Nanobody edits against the flagellar secretion chaperone FliS from Halanaerobiales

Target: MTNYKASEQYAQTKIQTASGGDLVVMLYQGCIKFMRLAKKSMEEDNIHNTNEYLIRSQDIIMELLTTLDGEKGGEVATNLAALYEYMYRELIQANMKKDPEKIDQVESMMLELLEAWKEAVKQDRKENGRDRLDVMTGGR

Starting nanobody (numbered sequentially, as is the target): QVQLQESGGGLVQAGGSLRLSCAASGSIASANLLTWYRQAPGKQREWVATMTRNGRTSYASSVEGRFTLSRDNAKNTVYLQMNSLKPEDTAVYYCNLMRGLPQYWGQGTQVTVSS

Predicted complex (target, then binder):
């Protein structure tokens, strides 16, 4: 295994996402929202809504998986794909067994990945442009 | 940059146990994910187990109930306790640390389970 510098790994990530980091963040947030709605639907014994929300969550994970460029993305893309494949299969099992603990497992991983993607977007803004947010917030 | 070094591999009979260690040169407490992968000869690298920053663990179905992932943040060390080992667990085991999106790997430690 070759350990690349963080900057090189961030550059590989930018090449691999077709939509840029903001869209990836939005997909993560949507997936987490649907997983939380699925858990609430399970508490209410609403099998129809549980199924619908989990399928929407799985569709988002597949969208994330299909946006990865495995040939150009190197180790980062390969490892993300492995995590997305685990999450996809685990959500299928969560739906089959109506098991909210399996949703909790996937949600916990997605929250960590979301934080990582938000940091990647923040780093990209510092490297490639002036951060208009600092101007608008007055340097608090 | 974080350097990782695995240890604890070796030869063990089926049904036996091993504990793998992964020592990090920097803090593991700030890592988003801590993961073990394994790779048998001629096979694709396989995800084994992942721990989130708050300590929640997830396992591949092939190892669930037999393997336990833990850590010691003060020692910057991740552990994989492997019980009830089977010949199909034979592989090189790799530790992985994800901080942000960047990932860092150890060099691997060989685990061989004889029947």
């Amino acid at each position: 295994m070759t350990n690349y510098k963080a900057s090189e790994q961030y550059a590989q990530t930018k090449i691999q996402t077709a939509s840029g980091g903001d869209l990836v963040v939005m997909l993560y947030q949507g997936c987490i929202k649907f997983m939380r709605l699925a858990k609430k639907s399970m508490e209410e014994d609403n099998i129809h809504n549980t199924n619908e929300y989990l399928i929407r969550s799985q569709d988002i994970i597949m969208e994330l998986l299909t946006t990865l460029d495995g040939e150009k993305g190197g180790e980062v893309a390969t490892n993300l794909a492995a995590l997305y494949e685990y999450m996809y299969r685990e959500l299928i099992q969560a739906n089959m067994k109506k098991d909210p603990e399996k949703i909790d497992q996937v949600e916990s991983m997605m929250l960590e990945l979301l934080e990582a993607w938000k940091e990647a977007v923040k780093q990209d803004r510092k490297e490639n442009g002036r951060d208009r947010l600092d101007v608008m917030t007055g340097g608090r | 940059q974080v350097q990782l070094q695995e240890s604890g591999g070796g030869l063990v009979q089926a049904g036996g146990s091993l504990r793998l260690s992964c020592a990090a040169s920097g803090s593991i407490a700030s890592a988003n994910l801590l993961t073990w992968y394994r790779q048998a000869p001629g096979k694709q690298r396989e995800w084994v187990a992942t721990m989130t920053r708050n300590g929640r663990t997830s396992y591949a179905s092939s190892v669930e109930g037999r393997f336990t992932l833990s850590r010691d943040n003060a020692k910057n060390t991740v552990y994989l306790q492997m019980n009830s080992l089977k010949p199909e667990d034979t592989a090189v085991y790799y530790c992985n640390l994800m901080r942000g999106l960047p990932q860092y790997w150890g060099q691997g430690t060989q685990v061989t389970v004889s029947s």

All structures and binding outcomes here were computed, not measured.

The mutant containing T52→H + S58→T + G100→I was predicted to bind far more loosely than the starting template. In CDR2, T52 had hydrogen-bonded to target S108 and lain against M109 and E112, while S58 touched target Y86. G100 in CDR3 had made little contact. Histidine may have crowded the threonine's site, but the mutant could not be placed reliably.

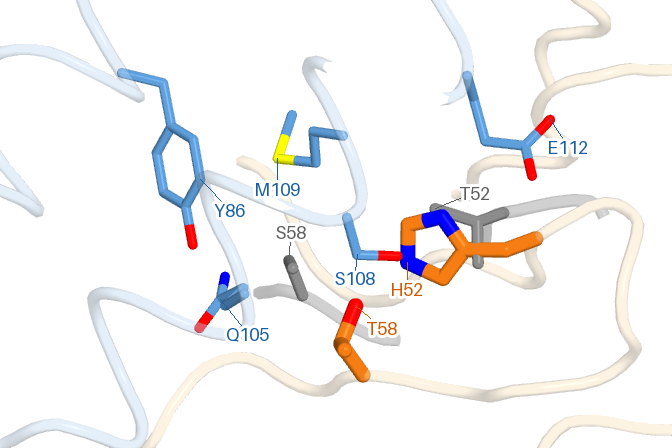
T52→H + S58→T near target Y86, S108, M109 and E112, with old side chains gray, new ones orange and target residues blue. Each close-up shows one of several predicted models, with close polar atoms joined by dashes; the text goes by what most predictions agree on, which may be fewer bonds.

For L33→R + R56→Q + Y59→G, predicted binding was much weaker than the template's, with no dependable pose. The edits put a charge on a CDR1 position resting against target E112 and L113, and removed the charge behind CDR2's salt bridge to target E101. Either could have hurt. Y59 had only grazed target Y86.

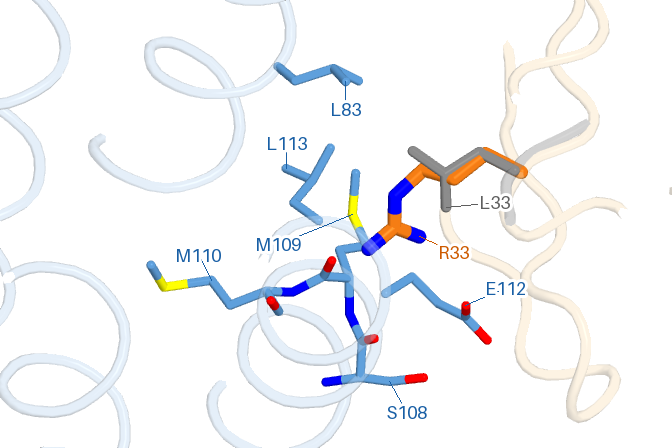
L33→R overlaid on the template's pose, near target M109, E112 and L113.

The R56→D + L101→F pair sharply reduced predicted affinity and left the pose uncertain. Aspartate would face acidic target E101 and D104, inviting repulsion. Binder L101 in CDR3 had nestled among target T13, A116, W117 and A120, where a rigid ring may fit poorly.

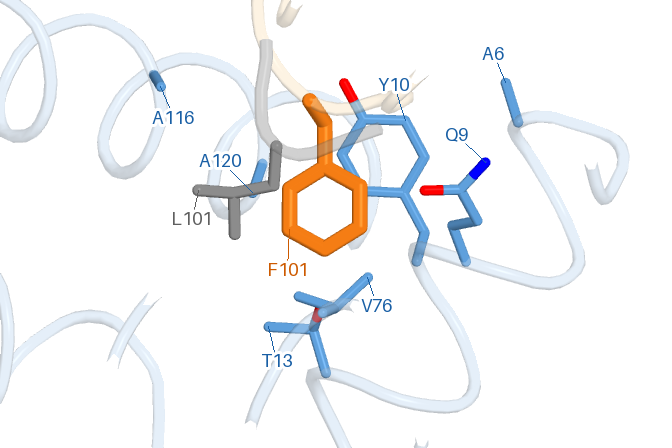
L101→F overlaid on the template's pose, near target T13, A116 and A120.

For modelled binding, N32→Y + L101→W was very harmful, and no credible complex emerged. N32 in CDR1 had hydrogen-bonded to both the side chain and backbone of target E112. Tyrosine would struggle to copy that geometry, and tryptophan may have overfilled the leucine's site.

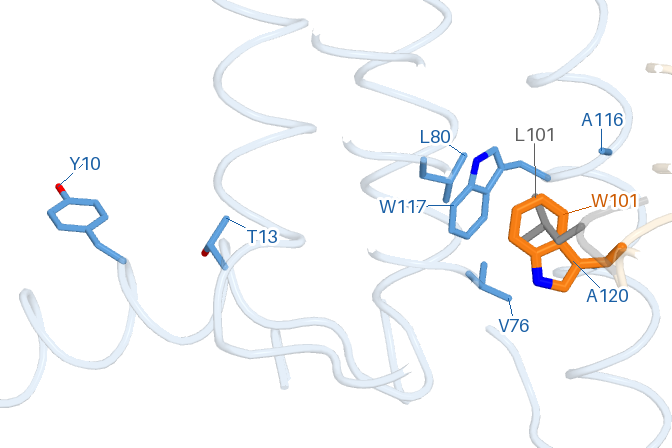
L101→W near target T13, A116, W117 and A120.

With S58→E + Y104→I, the computed result was a large loss relative to the template, without a trustworthy pose. Glutamate brought a negative charge next to target Y86, on a face already carrying acids. Binder Y104 in CDR3 had only skimmed the target's N-terminal segment, so its contacts offered little explanation.

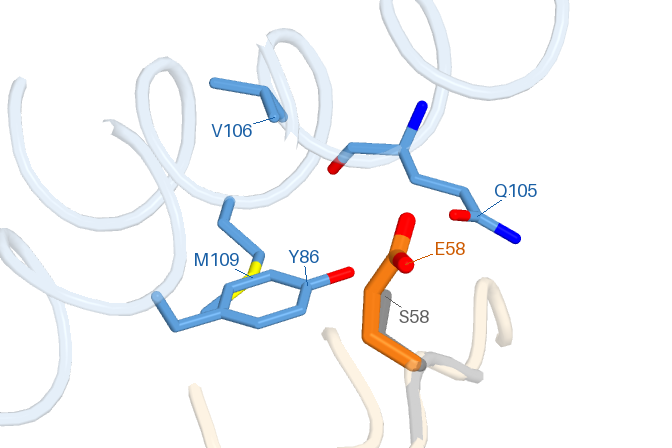
S58→E overlaid on the template's pose, near target Y86, Q105 and M109.

The mutant containing N96→S + G100→A, both in CDR3, was predicted to bind about as tightly as the template. Serine, like asparagine, hardly reached target N79, while alanine found target E119. Framework Y37 gained a hydrogen bond to the target's N79 backbone, but binder Q103 lost its bond to target Q9. These shifts may have cancelled, and the template was kept.

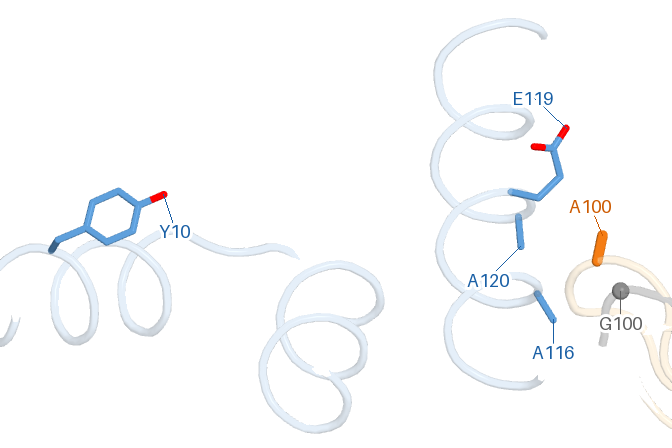
G100→A near target A116, E119 and A120.

For A31→I + R56→D, predicted binding was far weaker, and the binder's placement was unresolved. A31 in CDR1 had no lasting target contact. Suspicion therefore fell on again putting an acid near target E101 and D104, although R56→D was never tested alone.

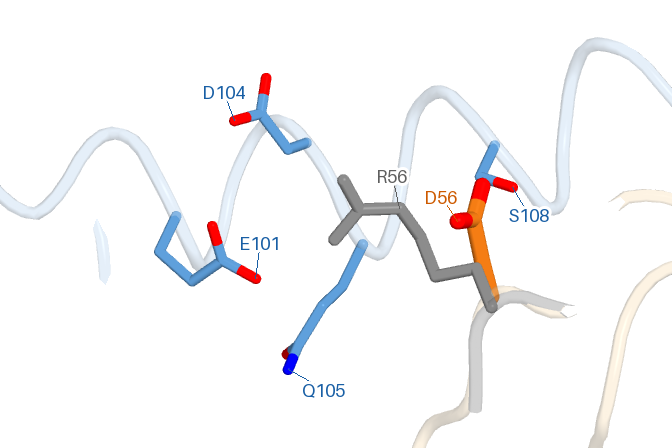
R56→D overlaid on the template's pose, near target E101, D104, Q105 and S108.

The N54→P + Q103→M pair enhanced predicted affinity. In CDR3, Q103 had hydrogen-bonded to target Q9 and N79. Methionine gave up those bonds but lay against N79 and L80, suggesting that nonpolar contact could pay here. Position 54 stayed at the margin near target E112, where proline may have stiffened CDR2. This mutant became the template.

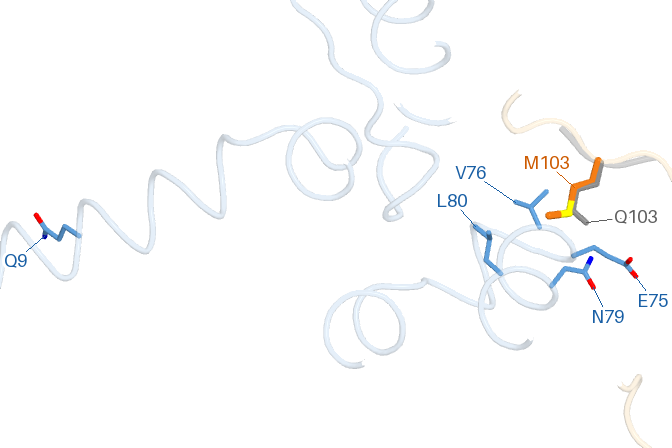
Q103→M near target Q9, N79 and L80.

For modelled binding, T50→P + R56→K + P102→A was beneficial. In CDR2, proline kept threonine's contact with target M109 and added Y86, while the backbone of binder Y59 gained a hydrogen bond to that tyrosine. Lysine stayed against target D104, Q105 and S108 without the E101 salt bridge, so that bridge was evidently dispensable. Position 102 in CDR3 had no persistent contact before or after. All three edits were carried forward.

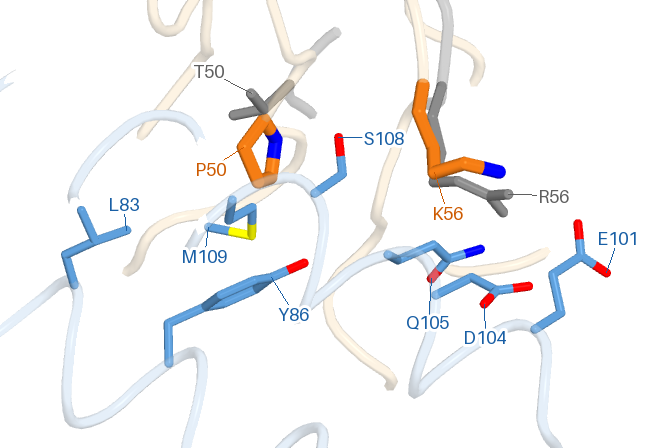
R56→K + T50→P near target Y86, E101, D104, Q105, S108 and M109.

With P50→T + R53→K, the computed result was a loss relative to the template. Restoring threonine gave up the contact with target Y86. In CDR2, R53 had formed salt bridges to target E112 and E115, but lysine, with its more compact charged group, held only E115. The pose shifted, and framework R45 lost its salt bridge to target E75.

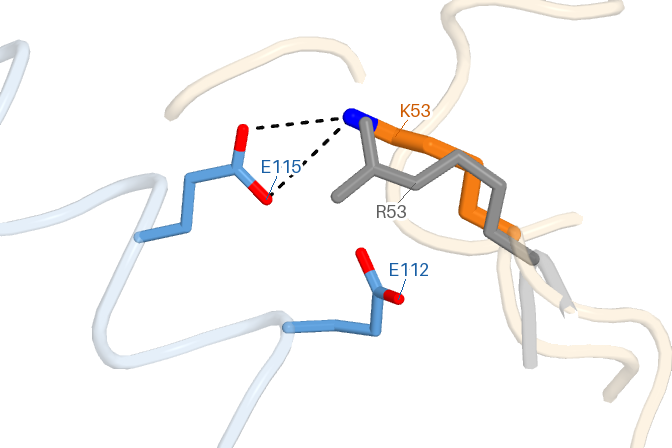
R53→K near target E112 and E115.

The mutant containing N32→D + L101→I + Y104→G was predicted to bind far more loosely. It docked differently: position 32 left target E112 for Y88, and position 101 left target A116, W117 and A120 for R89 and I92. Repulsion between aspartate and E112, or isoleucine's different branching, may have disfavored the earlier site. Position 104 stayed clear of the target.

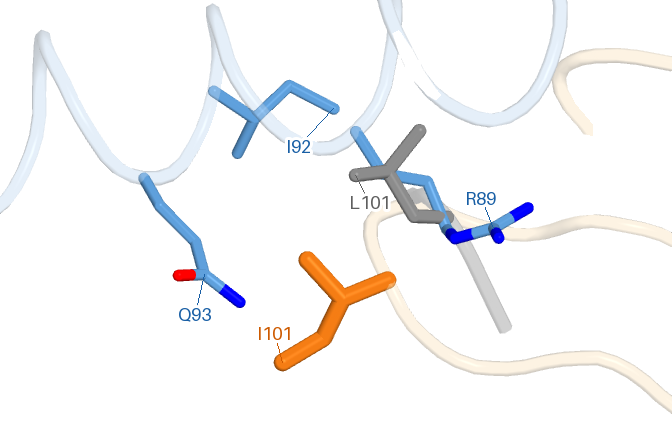
L101→I near target R89, I92 and Q93, with the template overlaid on the mutant's pose.

For L33→F + P54→H + M103→L, predicted binding was much weaker than the template's. Phenylalanine reached target M109, E112 and L113, where leucine had made scant contact. Histidine hydrogen-bonded to E112, and L103 added target E75 and V76 to N79. However, the pose shifted, separating binder P50 from target Y86 and framework W47 from target A82. The new contacts may have come at the expense of overall fit.

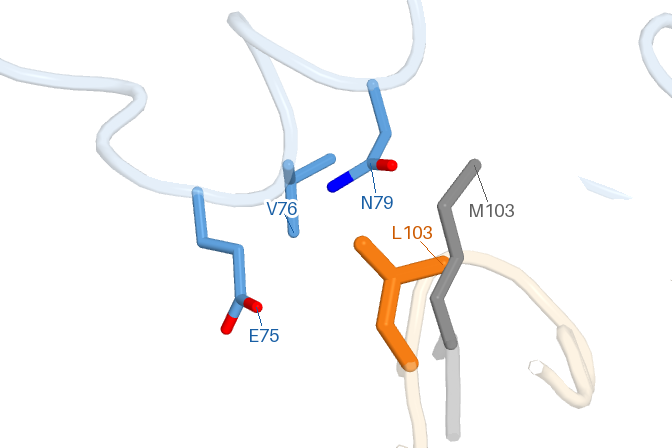
M103→L near target E75, V76 and N79.

The S58→W + M103→F pair enhanced predicted affinity. Tryptophan kept the hydrogen bond that serine was by then making to target Y86, and lay across Q105 and M109. Where methionine had touched only target N79, phenylalanine also covered V76, L80 and L83. The pose shifted, bringing binder L33 and W47 against target M109 while R45 lost its salt bridge to E75. Covering more nonpolar surface with the two rings probably outweighed the losses. This mutant became the template.

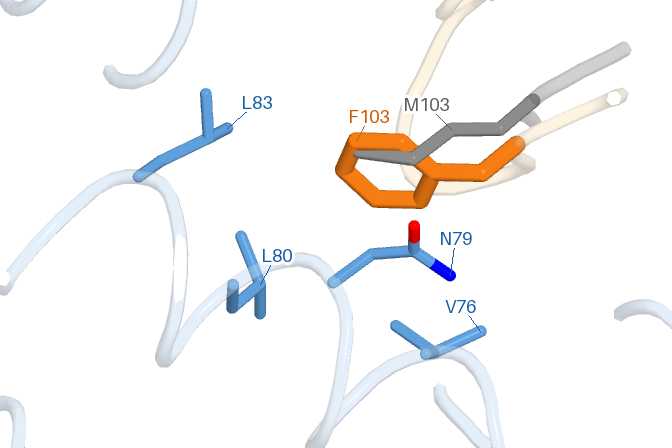
M103→F near target V76, N79, L80 and L83.

For modelled binding, T52→K + R53→Y was very harmful, leaving no reliable pose. Tyrosine could not reproduce R53's salt bridge to target E112. Lysine offered a replacement charge, but may have been too long for threonine's place against target S108 and E112.

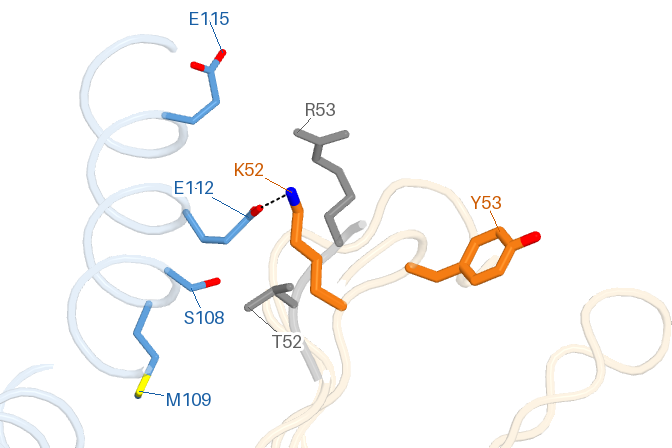
T52→K + R53→Y near target S108, E112 and E115.

With L33→Y + T52→V, the computed result was a large loss relative to the template. Tyrosine touched target L83 and M109, as leucine had, and valine kept target S108 and E112 while adding M109. The pose shifted, and binder W47 lost M109. Binder K56 traded target Q105 and S108 for a salt bridge to D104. Extra bulk at 33 or the missing hydroxyl at 52 may have mattered, but the contacts did not explain so large a drop.

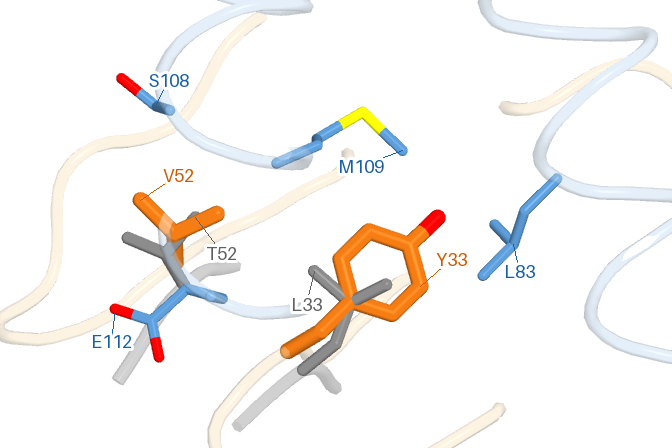
T52→V + L33→Y near target L83, S108, M109 and E112.

The best design was the S58→W + M103→F mutant, with a confidently modelled interface and far stronger predicted binding than the start. In all, it carried T50→P + N54→P + R56→K + S58→W + P102→A + Q103→F.

Final sequence: QVQLQESGGGLVQAGGSLRLSCAASGSIASANLLTWYRQAPGKQREWVAPMTRPGKTWYASSVEGRFTLSRDNAKNTVYLQMNSLKPEDTAVYYCNLMRGLAFYWGQGTQVTVSS

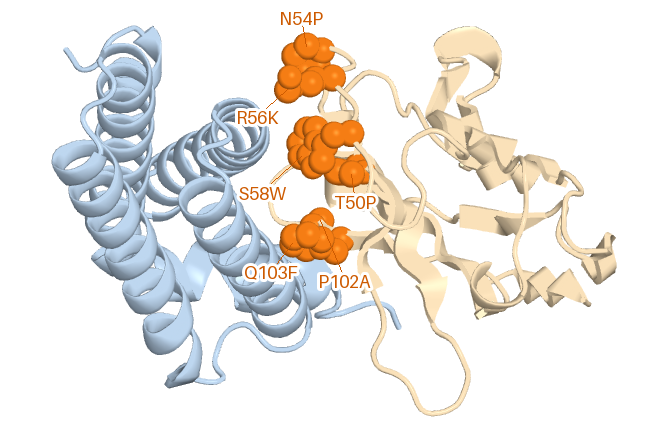
The final complex, with the target pale blue, the binder pale orange and side chains that differ from the start as orange spheres.

The predictions favor a binder that covers the nonpolar surface of the FliS helices and supplies polar partners for target E112. Phenylalanine suited binder position 103, over target V76, L80 and L83. Binder W58, P50, L33 and W47 gathered around target M109, with W58 also hydrogen-bonding to Y86. Leucine suited position 101, against target T13, A116, W117 and A120, while binder M98 met target L113 and framework W105 hydrogen-bonded to target N79. At target E112, the models favor a neutral hydrogen-bonding asparagine at binder 32, a small threonine at 52 and arginine at 53, with a basic residue nearby at 56.

They disfavor acids at binder 32, 56 or 58, aromatic rings at 33 or 101, and longer side chains at 52. Even the conservative changes at 52, 53 and 101 appeared only in mutants with weaker predicted binding. Because every mutant combined edits, each of these preferences remains an inference.